# Shaping a minibinder against a bacterial DUF1579 protein

Our target is a bacterial DUF1579 domain-containing protein, or possibly a single domain of it. The site we are looking at is made of beta strands and neighbouring loops, with a mix of hydrophobic and charged side chains.

Here is the target: MKGRHDFAFQTGEWQVRHRKLVRRLAGCRRWYEFGGTCRGWEVLGGAGNVDDHWLDDPGGAYAAATVRRADPATGLWTIWWMDQRFPGLAAPLEGRFEKGIGTFFGVDELEGQPIVMRFIWSRICANSARWEQAFSADGGTSWETNWVMDFARA

And here is our starting minibinder, 64 residues long: ERPAFHRFFARSPEDGRRQAAEFLAERGLDPDESDWLRVRVVRNRRGRWLVDIPPDAEYGHLLE

Predicted structure:
């Protein structure tokens, strides 16, 4: 089964250090930091993964959750993000791991403009991992990273 | 370098599918084939419809 256990590394409990860009797609160079937690586990025998986050964001603390699922035929992962501040799921991202780096793409909007989202999972080790988000307003020609999570096993 | 991702707002799922079909036809692809399933019409958490046409369409590889 393709893609099985690709997210196994995220199983368990994590302290998460967050960095967010103050303004997105505005040439901003100011960041702010905050803490949080994450708990993750495999579902579907390792062909899926769920996590549950608490984010101590100074702009308003919130919970969020992620559901991830691999297509068994292709190994393509789909990722849905749920943010308690909104009633629905975010539009899904799709992607896969190659050589220990997971790259995932989706679409959303920012201030009435359609944008592309990119997630990257990298630096995956037994006790640490990194996730980052970037947006592109120009179809992927240029990218602005606007959120980084550094996971450390609790 | 040309943008590789194509994304549009749509007024409805039907409008999104129509826009995607037109995009594929402009590229010489048959919009009636199921291969355009890599093209997605999605609803974001704010209720907006978007068309998602990623650059690495497995569909394009099948035409080589």
């Amino acid at each position: 089964m393709k893609g099985r256990h690709d997210f196994a590394f995220q199983t368990g409990e994590w302290q998460v250090r967050h960095r967010k860009l103050v303004r997105r797609l505005a040439g901003c160079r100011r960041w702010y930091e905050f803490g949080g937690t994450c708990r993750g586990w495999e579902v579907l025998g390792g062909a899926g993964n769920v996590d549950d986050h608490w984010l101590d964001d100074p702009g308003g603390a919130y919970a969020a959750a992620t559901v991830r699922r691999a297509d068994p035929a292709t190994g393509l992962w789909t990722i849905w993000w749920m943010d308690q501040r909104f009633p629905g799921l975010a539009a899904p991202l799709e992607g896969r791991f190659e050589k220990g780096i997971g790259t995932f793409f989706g679409v959303d909007e920012l201030e009435g403009q359609p944008i592309v989202m990119r997630f990257i999972w990298s630096r995956i080790c037994a006790n640490s991992a990194r996730w980052e988000q970037a947006f592109s307003a120009d179809g992927g020609t240029s990218w602005e990273t606007n959120w980084v999570m550094d996971f450390a096993r609790a | 370098e040309r943008p590789a991702f194509h994304r549009f707002f749509a007024r409805s799922p039907e409008d999104g599918r129509r826009q995607a079909a037109e995009f594929l036809a402009e590229r010489g692809l048959d919009p009636d084939e199921s291969d355009w399933l890599r093209v997605r019409v999605v609803r974001n958490r704010r209720g907006r419809w978007l068309v998602d046409i990623p650059p690495d369409a497995e569909y394009g590889h099948l035409l080589e």

The structures and outcomes that follow are computed predictions, plausible but untested by experiment.

At the outset, the binder's first strand lies against target Phe105, Val107, Pro114 and Val116, and its backbone hydrogen-bonds to target Gly139. Its second and third strands bring arginines to target Glu94 and Glu109. We compare each mutant with its parent, meaning the best design so far, and every change is made in the binder.

## The first strand and the arginines around it

We begin with phenylalanine 9 to methionine and arginine 40 to histidine. In the parent, Phe9 rests against target Glu109, Gly112, Gln113 and Pro114, while Arg40 forms a salt bridge with target Glu94 and a hydrogen bond to the backbone of target Pro92.

The pair is predicted to be severely deleterious, and we keep the parent. The mutant cannot be placed reliably on the target. Methionine lacks the broad ring, and histidine is shorter than arginine and mostly uncharged, so either change could be responsible.

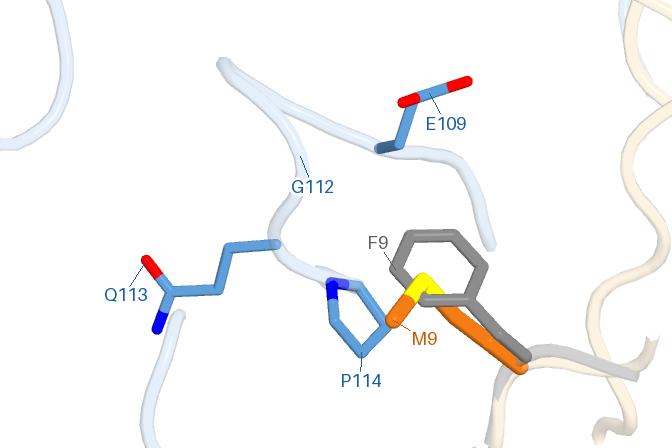
Phenylalanine 9 to methionine, overlaid on the parent's pose, with the old side chain gray, the new one orange, and target Glu109, Gly112, Gln113 and Pro114 blue. Only one of the repeated predictions is pictured each time, with dashes for its possible hydrogen bonds; the text goes by what most predictions agree on, which may be fewer bonds.

Next come alanine 4 to lysine and proline 13 to glutamate. Ala4 shares a backbone hydrogen bond with target Gly139, whereas Pro13, in the first helix, has no lasting contact.

This mutant is predicted to be beneficial and becomes the parent. Lys4 only grazes target Asp138, Gly139 and Thr141, and binder Pro3 loses touch with that glycine, so the contacts don't explain the gain. Glutamate may suit the helix better than proline, but we cannot separate the two changes.

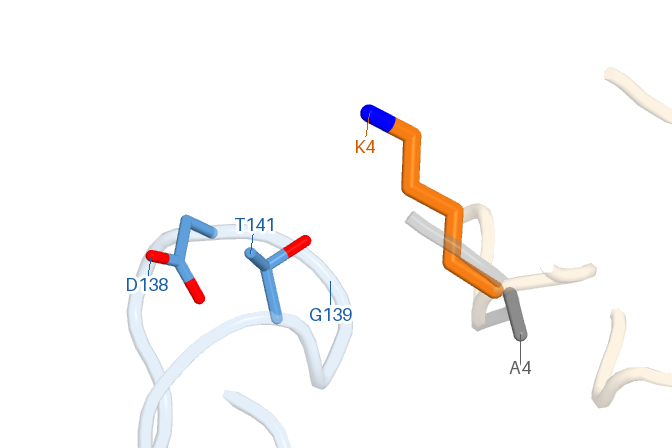
Alanine 4 to lysine, beside target Asp138, Gly139 and Thr141.

Now take arginine 38 to serine with arginine 45 to proline. Arg38, on the second strand, just brushes target Leu76 in this parent, and Arg45, in the following loop, leans on target Phe86.

The prediction is a strongly damaging one, with no trustworthy placement of the binder, and both changes are dropped. Proline may distort the loop by restricting its backbone, though it isn't tested alone.

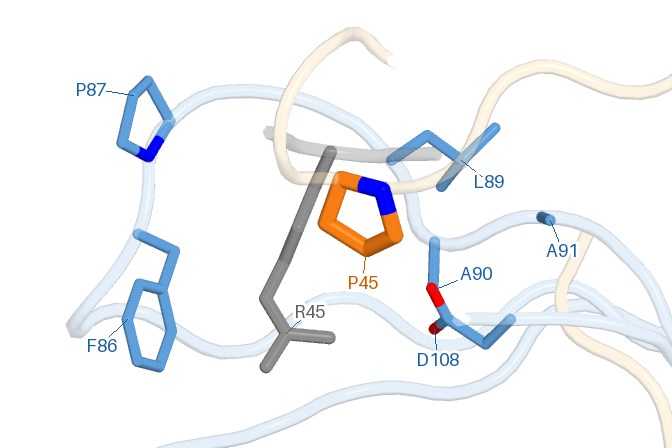
Arginine 45 to proline, overlaid on the parent's pose near target Phe86, Pro87, Leu89 and Ala90.

What about arginine 7 to valine with aspartate 52 to alanine? Arg7 lies across target Val107 and Pro114 and hydrogen-bonds to the backbone of target Ala137. Asp52, on the third strand, touches the same valine.

Together they are predicted to be advantageous, and we carry both forward. The hydrogen bond goes, but Val7 and Ala52 keep the packing contacts. Small nonpolar side chains probably suit this hydrophobic patch better than charged ones, which are costly to shield from water.

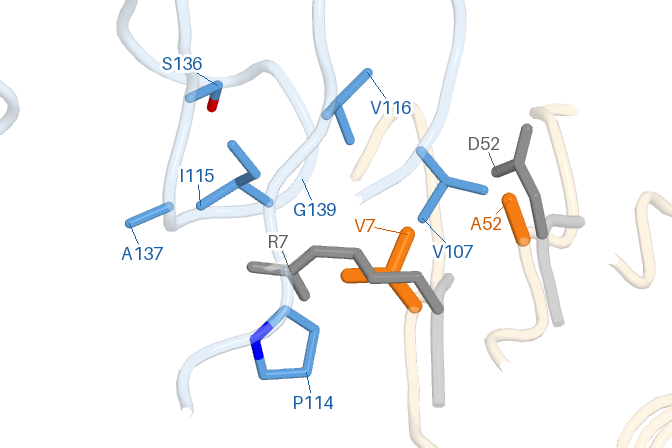
Arginine 7 to valine and aspartate 52 to alanine, with target Val107, Pro114, Val116 and Ala137.

## The loops near target Arg96

Consider aspartate 35 to leucine. Asp35 sits in a loop, where its backbone hydrogen-bonds to target Arg96.

The change is predicted to be neutral, so the parent stays. Leu35 finds no steady partner, while binder Arg38 comes to rest on target Glu94. Either the lost bond matters little or the new contact may offset it.

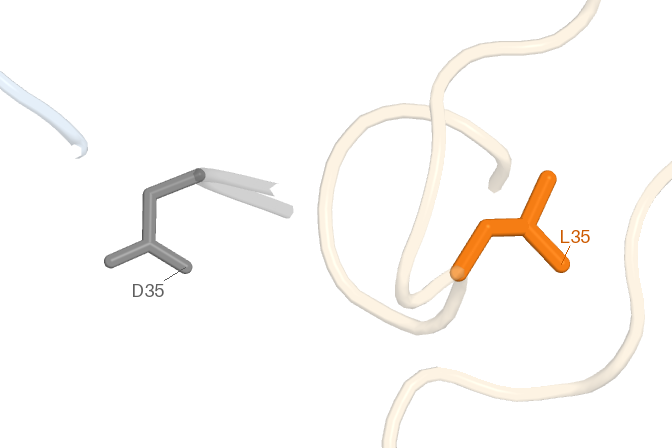
Aspartate 35 to leucine, with the parent overlaid on the mutant's pose and no target residue close enough to draw.

In another loop we have glutamate 58 to glutamine. Glu58 forms a salt bridge with target Arg96.

Removing the charge is predicted to be tolerated, without a gain, and we retain glutamate. Gln58 has no persistent contact, which suggests that this salt bridge contributes little, as is common for exposed ones.

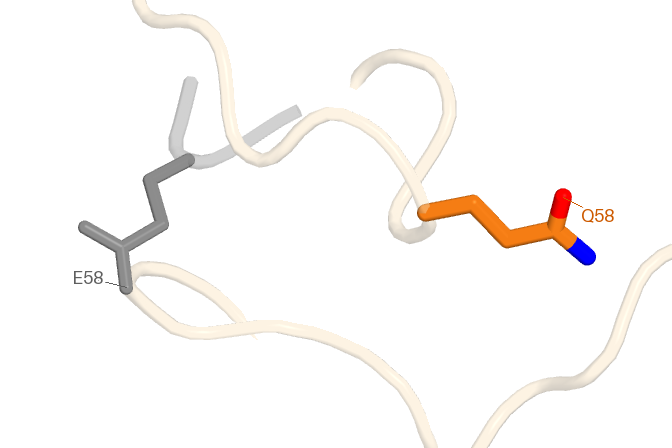
Glutamate 58 to glutamine, with the parent overlaid on the mutant's pose and no target residue in range.

The next mutant combines tryptophan 36 to tyrosine with leucine 50 to methionine. Trp36 lies against target Arg96, and Leu50, on the third strand, covers target Val107, Asp108 and Pro114.

The predicted effect is neutral, and neither change is kept. Tyr36 lets go of the target, while Met50 covers the same residues as leucine, presumably because it is similarly sized and nonpolar. Target Asp108 trades a hydrogen bond from binder Asn44 for a salt bridge with binder Arg45, and binder Arg40 stops packing against target Glu94.

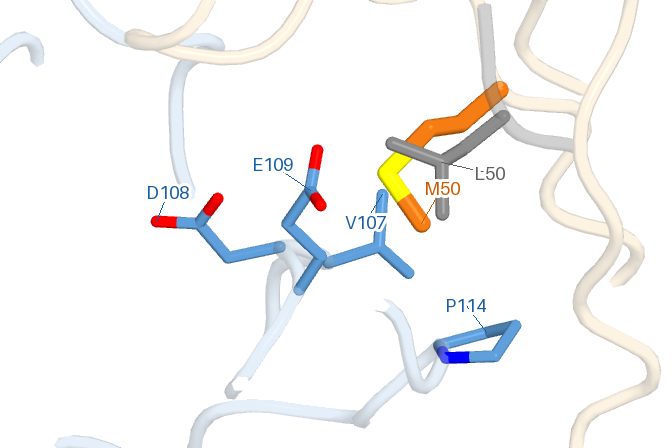
Leucine 50 to methionine, with target Val107, Asp108, Glu109 and Pro114.

## The amino terminus and the flanking loops

We turn to arginine 2 to phenylalanine and proline 55 to valine. Neither Arg2, near the amino terminus, nor Pro55, on the third strand, touches the target consistently.

This pair is predicted to be beneficial and gives us a new parent. Phe2 settles onto target Thr103, Phe105, Arg118 and Ile120. Beside it, binder Pro3 gains contact with target Phe105 and binder Lys4 with target Thr141, although some contacts farther along the strand lapse. The ring's new packing is the likely reason, but Val55, which stays off the target, could help through the fold.

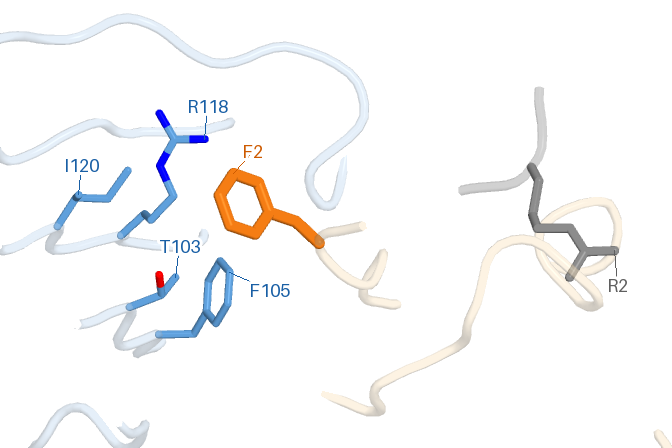
Arginine 2 to phenylalanine, with the parent overlaid on the mutant's pose beside target Thr103, Phe105, Arg118 and Ile120.

Then we have lysine 4 to leucine with arginine 45 to tyrosine. Lys4 now touches target Gly140 and Thr141, and Arg45 still leans on target Phe86.

These changes are predicted to be tolerated but no better, so we leave them behind. Leu4 keeps only the glycine contact. Tyr45 spreads over target Phe86, Gly88, Leu89 and Ala90, hydrogen-bonding to that loop's backbone. Notice that a richer set of contacts need not mean a better design.

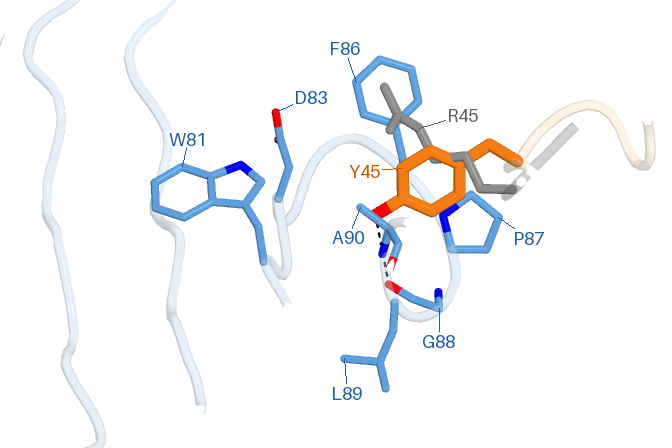
Arginine 45 to tyrosine, with target Trp81, Phe86, Gly88, Leu89 and Ala90.

We revisit a loop position with tryptophan 36 to valine. In the current parent, the large ring reaches target Leu76, Gly95, Arg96 and Phe105.

The result is predicted to be neutral, and tryptophan remains. Val36 holds none of those contacts. As with tyrosine earlier, losing them has little apparent cost, so this position probably carries little of the interface.

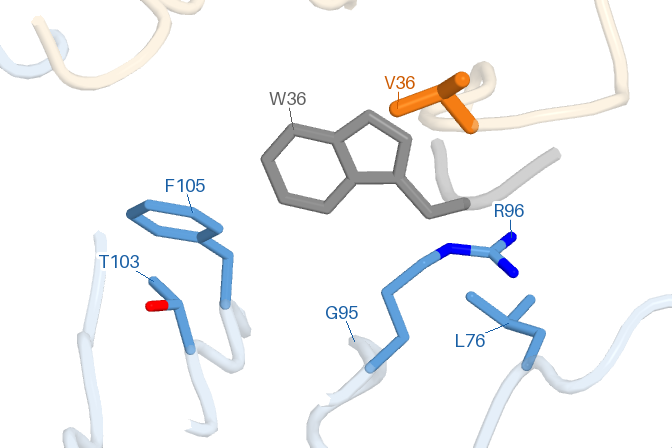
Tryptophan 36 to valine, with target Leu76, Gly95, Arg96 and Phe105.

Next door is aspartate 35 to tyrosine. By now Asp35 only skims target Thr74 and Arg96.

Here too the prediction is neutral, and the parent stands. Tyr35 makes no stable contact, binder Lys4 leaves target Thr141, and binder Trp36 leaves target Arg96. With acidic, aliphatic and aromatic residues faring alike, position 35 seems permissive.

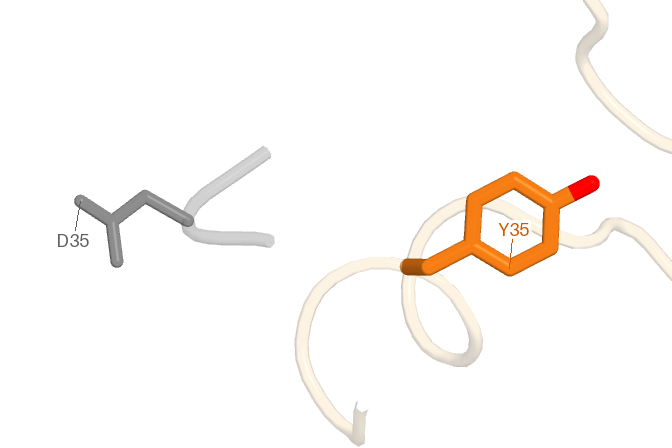
Aspartate 35 to tyrosine, with the parent overlaid on the mutant's pose and no target residue near enough to show.

## The strands facing target Phe105 and Glu94

On the first strand, take phenylalanine 5 to lysine. Phe5 sits on target Phe105 and Val116, and its backbone pairs with that of target Gly139.

Lysine is predicted to be deleterious and is not adopted. It preserves the backbone bond and the valine contact but loses target Phe105. Binder Pro3 also leaves that ring, and binder Phe2 leaves target Arg118. A flexible, charged side chain is probably a poor cover for this hydrophobic surface, and it may unsettle its neighbours.

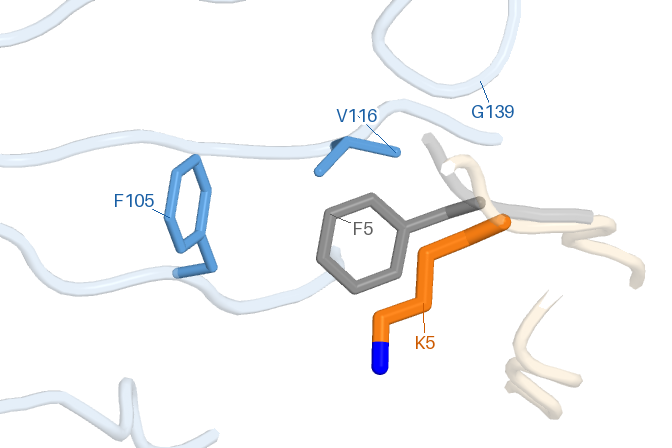
Phenylalanine 5 to lysine, with target Phe105, Val116 and Gly139.

On the second strand, we have arginine 38 to glutamate. In this parent, Arg38 forms a salt bridge with target Glu94.

The charge reversal is predicted to be advantageous, and this mutant becomes the parent. Glu38 has no steady contact, so the local chemistry doesn't explain it. Elsewhere, binder Phe5 regains packing with target Gly139 and binder Val7 with target Val107, while other contacts fade, so the binder may simply sit better. Since Arg38 is dispensable here, Pro45 looks the likelier culprit in the earlier serine and proline mutant.

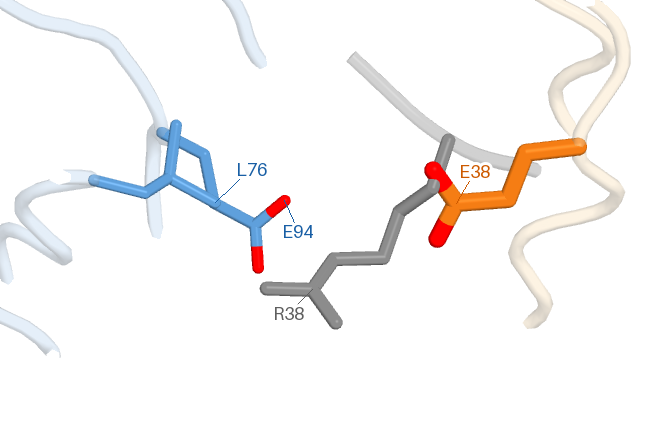
Arginine 38 to glutamate, with target Leu76 and Glu94.

## Around target Phe105, Arg118 and Pro114

Now consider proline 3 to isoleucine. Pro3 rests on target Phe105, just ahead of the binder's first strand.

We get a change that is predicted to be damaging, and proline stays. Ile3 makes only glancing contact with target Phe105 and Gly140. Hydrophobicity alone seems insufficient: proline's compact ring may both fit the aromatic face and steady the backbone.

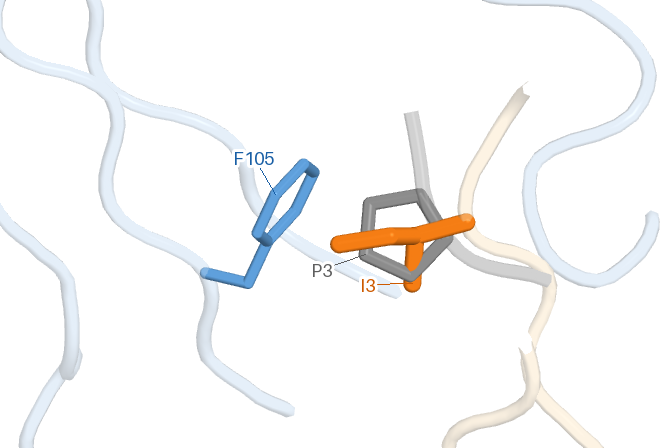
Proline 3 to isoleucine, beside target Phe105.

The following mutant pairs phenylalanine 2 to tyrosine with arginine 48 to methionine. Phe2 lies on target Thr103, Phe105 and Arg118, and Arg48, on the third strand, forms a salt bridge with target Glu109.

This combination is predicted to be highly deleterious, and we discard it. Tyr2 moves over to target Ile120 and Glu132, hydrogen-bonding to the glutamate. Met48 touches target Val107, Asp108, Glu109 and Pro114 but cannot form the salt bridge, and binder Asn44 loses its hydrogen bond to target Glu109. The displaced ring, the lost polar partners, or both could account for the drop.

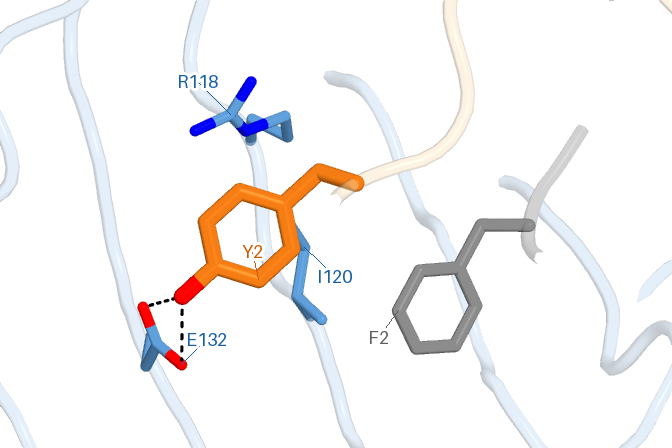
Phenylalanine 2 to tyrosine, with the parent overlaid on the mutant's pose near target Arg118, Ile120 and Glu132.

What about phenylalanine 2 to histidine, on its own? We start again from a ring on target Thr103, Phe105 and Arg118.

Histidine is predicted to be damaging, so the parent is unchanged. His2 reaches the same residues and even hydrogen-bonds to the arginine. That bond probably fails to make up for a smaller, more polar ring.

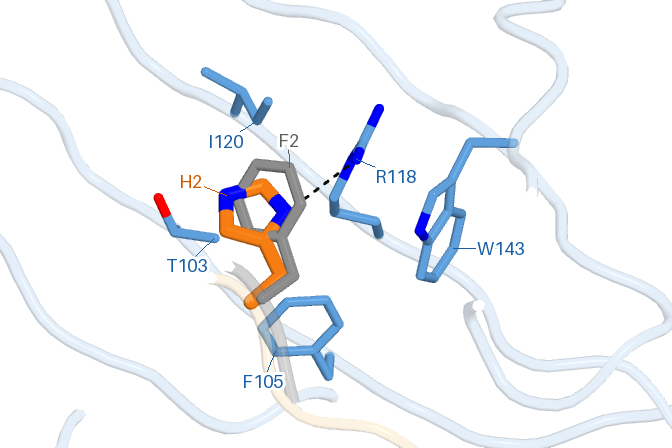
Phenylalanine 2 to histidine, with target Thr103, Phe105, Arg118, Ile120 and Trp143.

Along the first strand comes phenylalanine 8 to tryptophan. Phe8 has only a light contact with target Pro114.

The larger ring is predicted to be deleterious, and we keep phenylalanine. Trp8 touches the proline just as lightly, and binder Lys4 picks up target Thr141. These contacts offer no explanation, though the extra bulk might fit poorly within the binder itself.

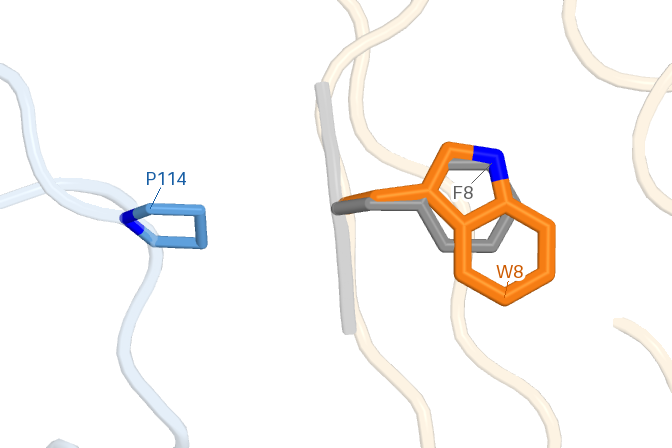
Phenylalanine 8 to tryptophan, beside target Pro114.

Back near the terminus, phenylalanine 2 to glutamate puts an acid where the ring meets target Thr103, Phe105 and Arg118.

This mutant is predicted to be damaging and is set aside. Glu2 forms a salt bridge with target Arg118 and still touches target Phe105, but the rest of its packing is gone. As with histidine, a polar interaction seems a poor trade for a nonpolar ring.

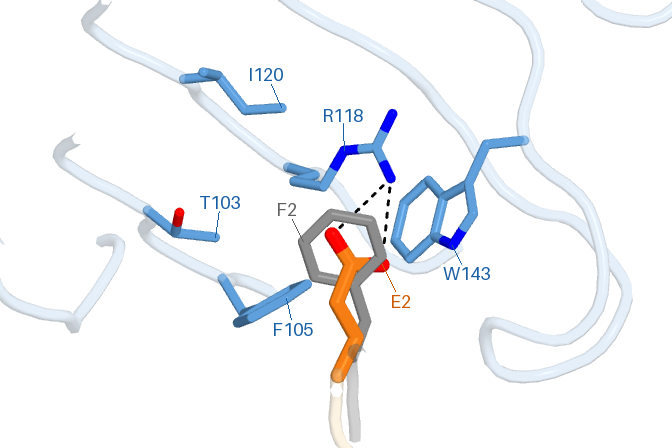
Phenylalanine 2 to glutamate, with target Thr103, Phe105, Arg118, Ile120 and Trp143.

## The binder's third strand

Here we have proline 54 to alanine. Pro54 belongs to the third strand and makes no regular contact with the target.

Alanine is predicted to be beneficial, and we keep it. Ala54 also stays off the target, while binder Arg40 adds packing against target Glu94. The benefit may be indirect, since alanine restores a backbone amide hydrogen and lets the strand adopt a more regular shape.

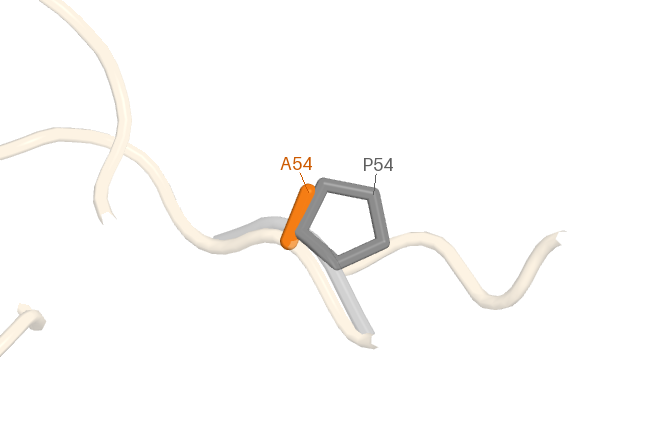
Proline 54 to alanine, with no target residue close enough to draw.

## The interface as a whole

That mutant is our best design overall, predicted to be far better than the start and to have a confidently modelled interface. It carries Phe2, Lys4, Val7, Glu13, Glu38, Ala52, Ala54 and Val55.

Its sequence is: EFPKFHVFFARSEEDGRRQAAEFLAERGLDPDESDWLEVRVVRNRRGRWLVAIAVDAEYGHLLE

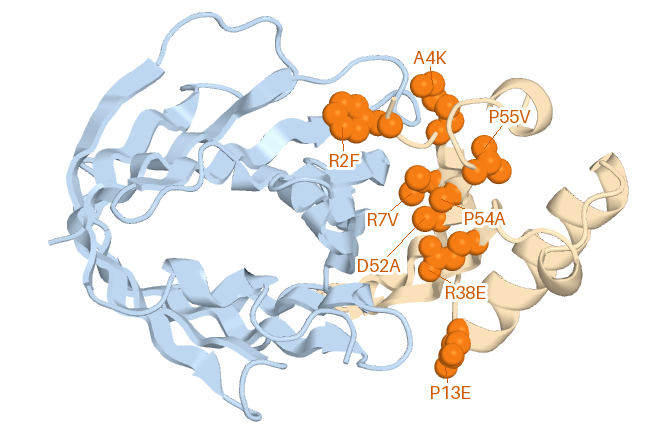
The final complex, with the target pale blue, the binder pale orange, and side chains that differ from the start as orange spheres.

So what does this target want? The predictions favor nonpolar cover around target Phe105, from phenylalanine at binder positions 2 and 5 and proline at 3. Near target Val107, they favor small nonpolar residues at binder positions 7 and 52, tested as a pair. Binder Phe9 and Leu50 extend the packing around target Pro114, and methionine appears acceptable at 50.

The favored designs also give the target's acids partners: binder Arg40 meets target Glu94, binder Asn44 bonds to target Asp108 and Glu109, and binder Arg46 and Arg48 pair with target Glu109. None of these binder residues is tested alone. Binder positions 35, 36 and 58 look forgiving, while glutamate at 38 and alanine at 54 are preferred without any steady target contact.

As for what to avoid in the binder, the predictions argue against polar or charged replacements at 2 and 5, even those offering a new bond, and against isoleucine at 3 or tryptophan at 8. They weigh most heavily against the paired changes that remove Phe9 and Arg40, remove Phe2 and Arg48, or combine serine at 38 with proline at 45.